Researcher: The target is a methyltransferase from the Terrabacteria group, possibly a single domain: MNNKVCVDLIVPSVEERYNVFIPVNKKTIEIIFLLNKAINDMTDGNFLISEHLSLINADTGAIYNVDNTFLENKILNGTKLILL

The starting minibinder is: MEERAEEIFEAMARRAEEGELSPSQRRRLVRLVQRVFREGGESEEVKREFVDFLREDVGMDEEEARELVELAVPPEFRADLIRYVLALLRARRQ

The two are predicted to dock like this:
């Protein structure tokens, strides 16, 4: 039933913060790709899409392994993430 | 070495809370940090550009800027760099 987590996503390049629901069973690299596209659409192209963004825990500074799923990276509801 | 790194990052955080960066300067900072994470310590061009940003836009003297850039490249100081970036981005003008 709970196959998604709700996270706080900080995107410094557009200076915005989003609450997003993320499927826990997708690889982090796929999530980063989807986030790139969604943010570019929401900012009418003001977000520069990059192939090499990292997803970072905002509290610890840890860089998540992109080959892991969100579940494998142990990302929980309410986690603060930085897309940088 | 760690005590000097902490001193530099602390000084930069204080300046971030007191200083002002324009929107274009903040975008430049984000792009430089993205390149550091992507390219690491192998790009002298990235290091030079970061030093130039710190000198020109933040107002650091050259020796401090060079020292900070050399500390920011190693992985063990990336959490400190992230905290500094977030402090700079939180500093806003009304």
């Amino acid at each position: 039933m709970n196959n998604k987590v709700c996270v706080d996503l900080i995107v410094p390049s557009v200076e915005e913060r989003y609450n997003v629901f993320i499927p826990v069973n997708k690889k982090t690299i796929e999530i980063i790709f989807l986030l790139n596209k969604a943010i570019n659409d929401m900012t009418d192209g003001n977000f520069l899409i990059s192939e090499h963004l990292s997803l970072i825990n905002a509290d610890t500074g840890a860089i998540y392994n992109v080959d892991n799923t969100f579940l494998e990276n142990k990302i929980l509801n309410g986690t603060k993430l930085i897309l940088l | 070495m760690e005590e000097r790194a902490e001193e530099i990052f602390e000084a930069m955080a204080r300046r971030a809370e007191e200083g002002e960066l324009s929107p274009s300067q903040r975008r430049r900072l984000v792009r430089l940090v993205q390149r550091v994470f992507r390219e690491g310590g192998e790009s002298e061009e990235v290091k030079r550009e970061f030093v130039d940003f710190l000198r020109e836009d933040v107002g650091m003297d050259e020796e401090e800027a060079r020292e900070l850039v050399e500390l920011a490249v190693p992985p063990e100081f990336r959490a400190d760099l992230i905290r500094y970036v977030l402090a700079l981005l939180r500093a806003r003008r009304q």

Modeller: All structures and outcomes here are computed predictions, with no experimental check.

Researcher: What happens with binder mutations I82->L, in helix 5, and A91->L, in a loop?

Modeller: The start has no reliable pose, so neither old residue has known contacts. The mutant ranks better and becomes the incumbent. Binder L82 meets target I82, and L91 meets target E15. Either leucine may help anchor it.

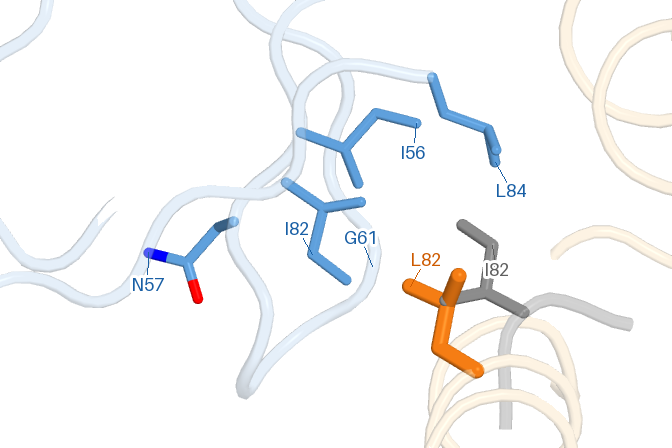
I82->L near target I56, I82 and L84, with old side chains gray, new ones orange and target residues blue. Dashes in these pictures mark polar contacts in a single prediction; a bond that most other predictions lack is treated as absent in the text.

Researcher: What about A79->H and L89->Y in helix 5? The old residues touch target T60 and P12, respectively.

Modeller: The pair is predicted to be very damaging. No dependable pose remains, perhaps because a larger ring crowds either site.

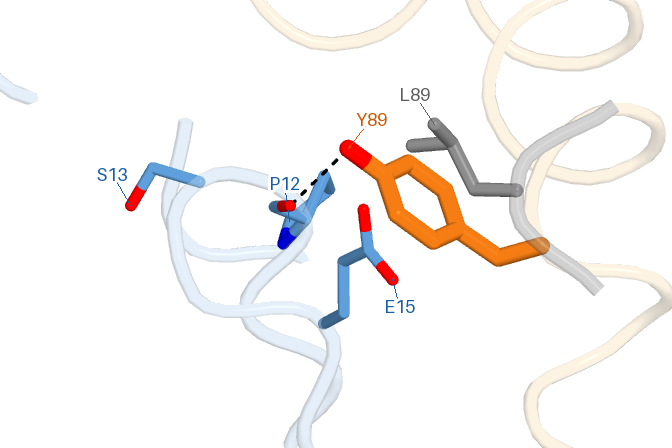
L89->Y near target P12, S13 and E15.

Researcher: And L81->A, L82->I and L91->E? Binder L81 has no consistent contact, while L82 and L91 meet target I82 and E15.

Modeller: This ranks far worse, and the pose becomes uncertain. Glutamate could repel target E15, though both contacting leucines go at once.

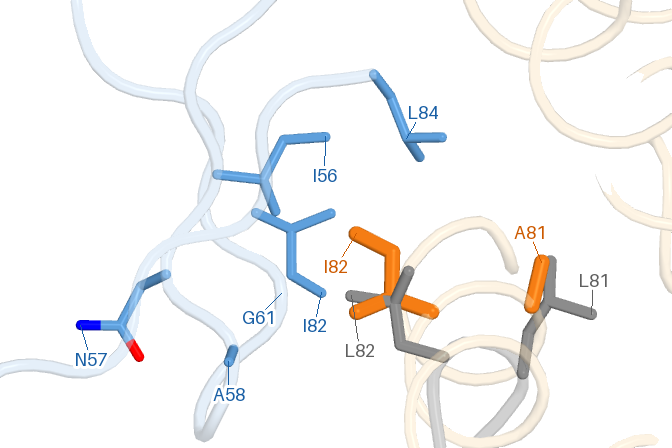
L82->I and L81->A near target I56, A58 and I82.

Researcher: How do A79->D and L82->V fare, replacing the residues against target T60 and I82?

Modeller: They rank worse, without a trustworthy pose. Aspartate might repel nearby target D59, and valine may fill the hydrophobic site poorly.

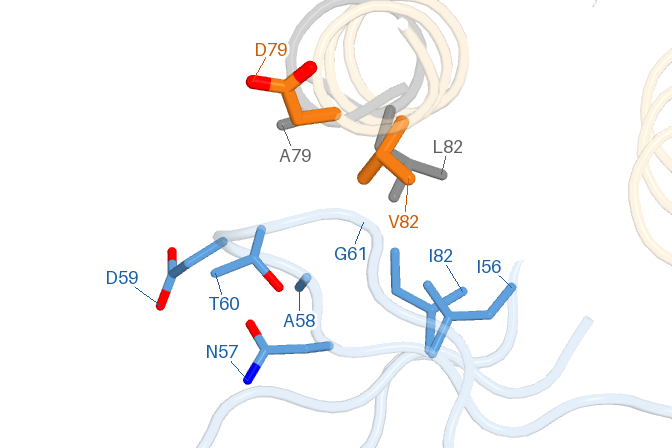
L82->V and A79->D near target D59, T60 and I82.

Researcher: Take L91->N and R93->E. Binder L91 touches target E15, and loop residue R93 salt-bridges target D59 while resting against the like-charged K80.

Modeller: The prediction is severe damage, with no settled placement. Losing the leucine's packing or reversing the salt bridge's charge could be responsible.

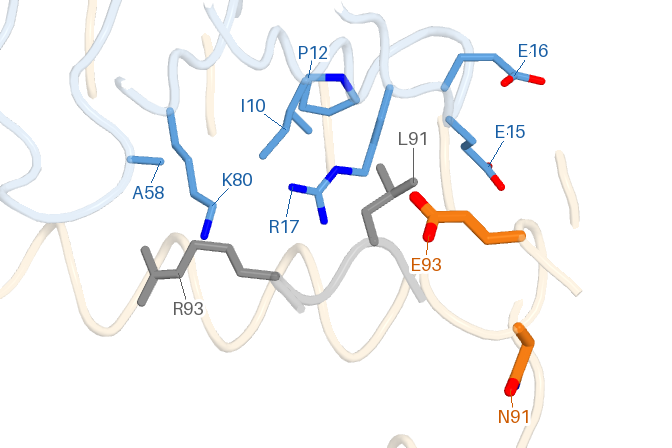
L91->N and R93->E near target E15 and K80, overlaid on the incumbent's pose.

Researcher: What of F37->R and L91->R? F37, in helix 2, covers target I56, I63 and L84, and L91 lies against target E15.

Modeller: That mutant ranks much worse and cannot be placed reliably. A charge probably suits that hydrophobic patch badly. Arginine could pair with target E15, but any such benefit fails to rescue the mutant.

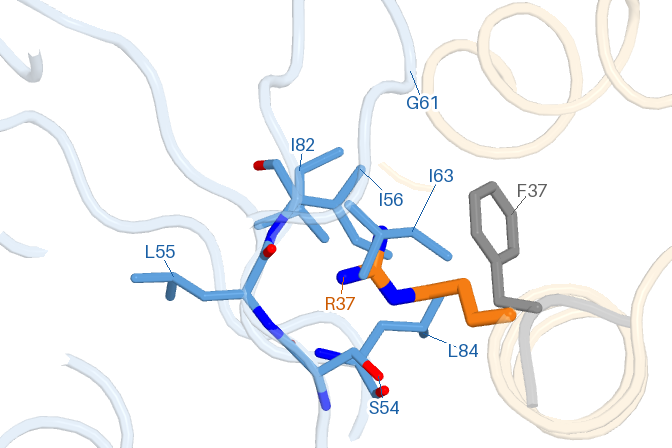
F37->R near target I56, I63 and L84, overlaid on the incumbent's pose.

Researcher: And F37->I with R38->Q? F37 covers that same patch, while its neighbour R38 only grazes target H52.

Modeller: These are predicted to be advantageous, giving a new incumbent. I37 keeps target I56 and I63, and Q38 hydrogen-bonds to target H52's backbone. Binder R78 also gains a hydrogen bond to target G61's backbone and contact with I63. The smaller side chains may let both helices settle.

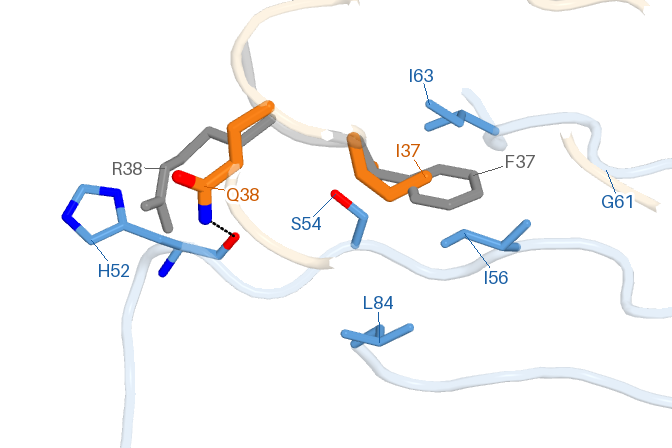
F37->I and R38->Q near target H52, I56 and I63.

Researcher: What about V30->A and R78->S? V30, in helix 2, touches target P12 and S13, and R78, in helix 5, holds target G61 and I63.

Modeller: The mutant ranks far worse, with no clear pose. Both replacements are shorter and may not reach their partners.

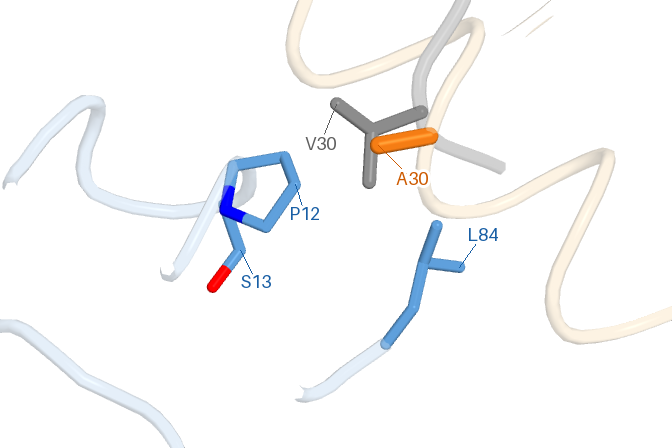
V30->A near target P12 and S13.

Researcher: Suppose R78->E comes with L89->R, replacing the residues at target G61 and I63, and at P12.

Modeller: That is predicted to be highly damaging, leaving the placement unresolved. Glutamate cannot donate arginine's hydrogen bond, and a charge may sit poorly against the target's proline.

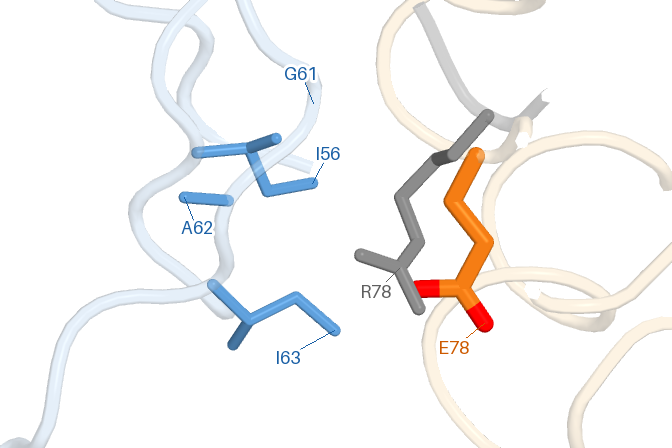
R78->E near target G61 and I63, overlaid on the incumbent's pose.

Researcher: How about A87->R, R92->P and R93->L? A87, in helix 5, has no lasting contact. In the loop, R92 brushes target R17, and R93 now presses against that like charge.

Modeller: This ranks better and takes over as incumbent. P92's backbone hydrogen-bonds to target R17 and L93 meets target A58, while R87 makes no regular contact. Binder L86 gains target I82, and L91 gains target E16 but loses P12. Less repulsion and a stiffer loop are plausible reasons.

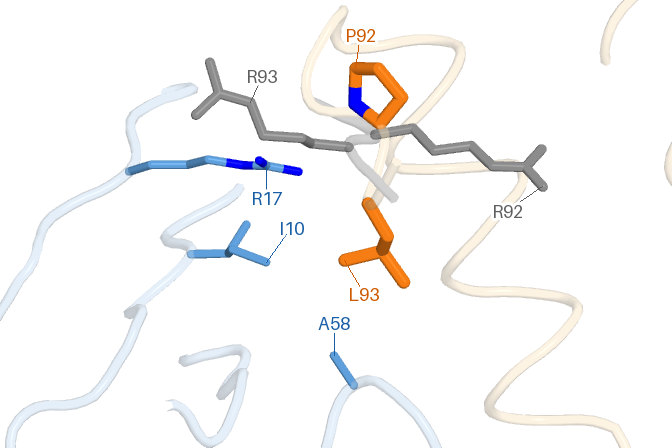
R93->L and R92->P near target I10, R17 and A58.

Researcher: And I37->L with R78->Q? I37 rests on target I56, and R78 bonds to target G61 and touches I63.

Modeller: They rank much worse. Both new residues only skim the target, and the G61 hydrogen bond disappears. Binder V33 gains target L84, while L91 shifts toward target P12, losing E16 and its backbone bond to R17. A looser fit seems to spread along the interface.

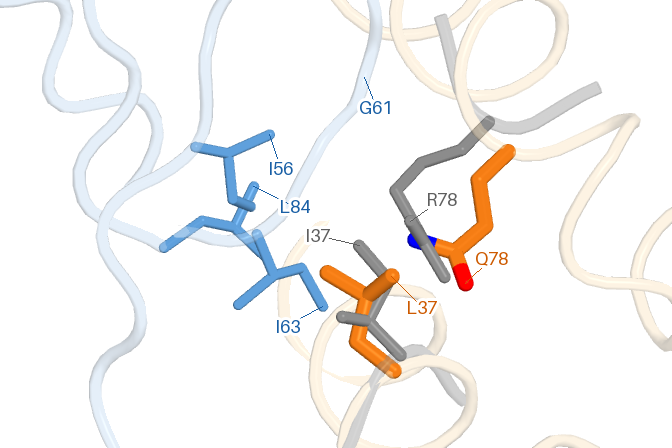
R78->Q and I37->L near target I56, G61 and I63.

Researcher: What do L91->F and L93->V do? L91 lies against target I10, E15 and E16 and bonds through its backbone to R17. L93 touches target A58.

Modeller: They are predicted to be damaging. F91 keeps the packing partners, but binder 91 and 92 both lose their backbone bonds to target R17, and V93 finds no stable contact. The bulkier ring or shorter valine may unseat the loop.

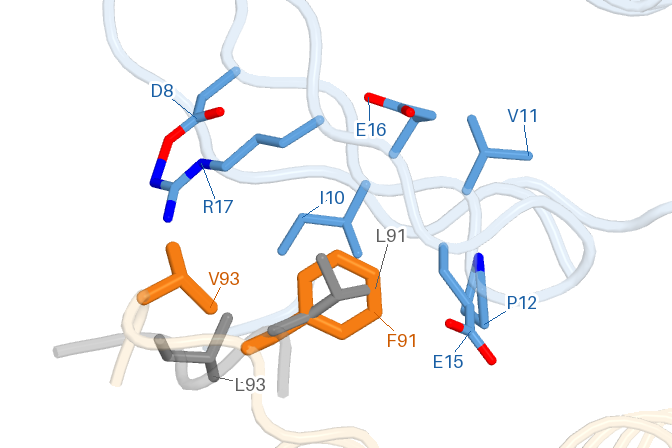
L91->F and L93->V near target I10, E15, E16 and R17.

Researcher: Consider E2->R in helix 1, with Q34->R and R35->K in helix 2. Only Q34 has a consistent contact, with target L84.

Modeller: The combination is predicted to be advantageous and becomes the incumbent. R34 still meets target L84, and the others stay clear, so the contacts do not explain the gain.

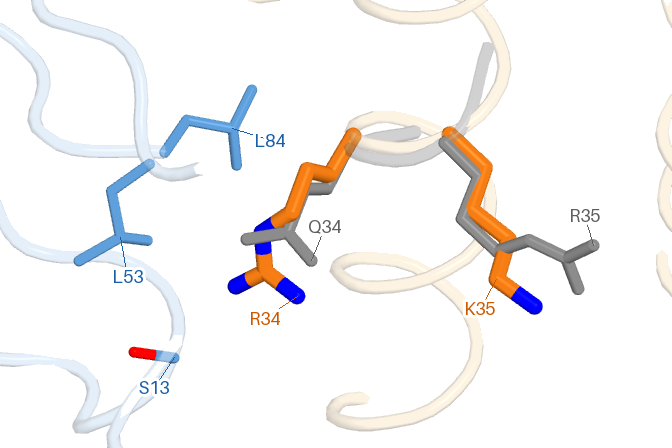
Q34->R and R35->K near target S13, L53 and L84.

Researcher: And R34->P with L89->F? R34 touches target L84, and L89 touches target P12 and E15.

Modeller: This ranks far worse, although both positions keep their partners. Binder R26 loses target E15, and V30 loses target P12 and S13. New contacts, including a salt bridge from binder R31 to target E51, do not compensate. Proline may distort helix 2, though phenylalanine could contribute.

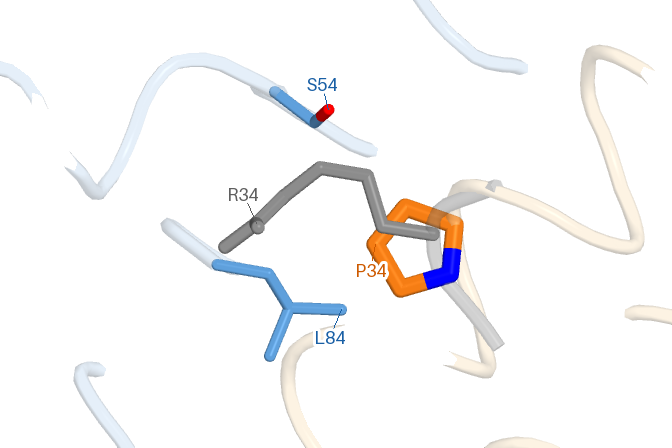
R34->P near target S54 and L84, with the old binder overlaid on the new pose.

Researcher: What about R78->Y and L82->F? R78 holds target G61 and I63, and binder L82 sits on target I56 and I82.

Modeller: The predicted damage is large. Both rings pack, with F82 also reaching target G61, but the hydrogen bond to G61 vanishes. Binder V33 gains target L84 while L89 loses target E15. The added bulk may displace helix 5.

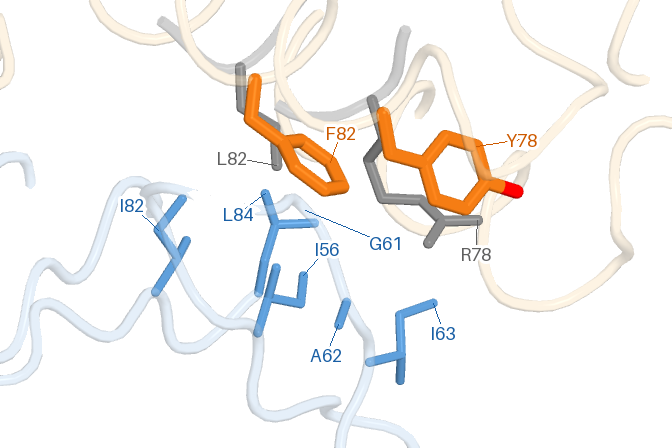
L82->F and R78->Y near target I56, G61, I63 and I82.

Researcher: And R78->P with L82->F, replacing those same residues?

Modeller: That ranks far worse than the incumbent, with no credible pose. Proline cannot donate the hydrogen bond and may disturb the helix, though phenylalanine again shares suspicion.

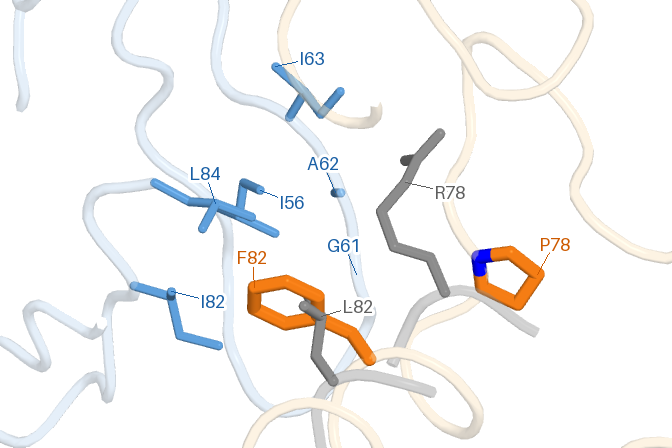
L82->F and R78->P near target I56, G61 and I82, overlaid on the incumbent's pose.

Researcher: Which design is best overall?

Modeller: The incumbent that added E2->R, Q34->R and R35->K ranks far better than the start and has a confidently predicted interface: MRERAEEIFEAMARRAEEGELSPSQRRRLVRLVRKVIQEGGESEEVKREFVDFLREDVGMDEEEARELVELAVPPEFRADLLRYVLRLLRLPLQ

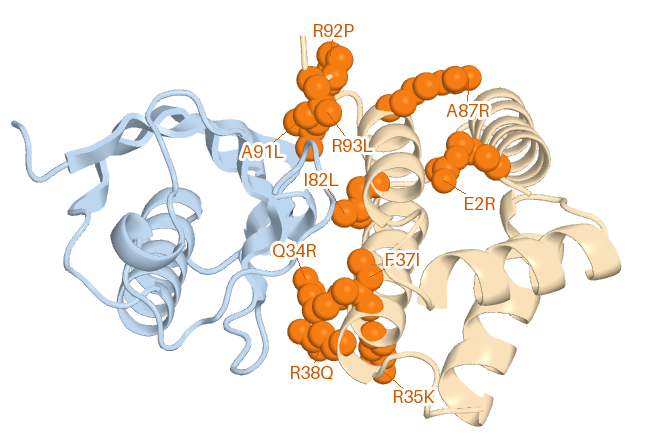
The final complex, with the target pale blue, the binder pale orange and side chains changed from the start as orange spheres.

Researcher: What does this target want from a binder?

Modeller: The predictions favor medium-sized aliphatic side chains on its hydrophobic strands: binder I37 on target I56, L82 on I56 and I82, and L86 on I10 and I82. Binder V30 and L89 cover target P12, R34 leans on target L84, and small A79 fits against target T60.

Around that packing, they favor long hydrogen-bond donors, with binder R78 and Q38 reaching the backbones of target G61 and H52, plus a salt bridge from binder R26 to target E15. In the binder's tail, they favor L91 against target I10, E15 and E16, P92 bonding through its backbone to target R17, and L93 on target A58.

They disfavor replacing binder R78 or the leucines at 82, 89 and 91, putting charge on the hydrophobic patch, and placing proline in the contacting helices. Every mutant combines mutations, so these preferences for individual positions remain inferences.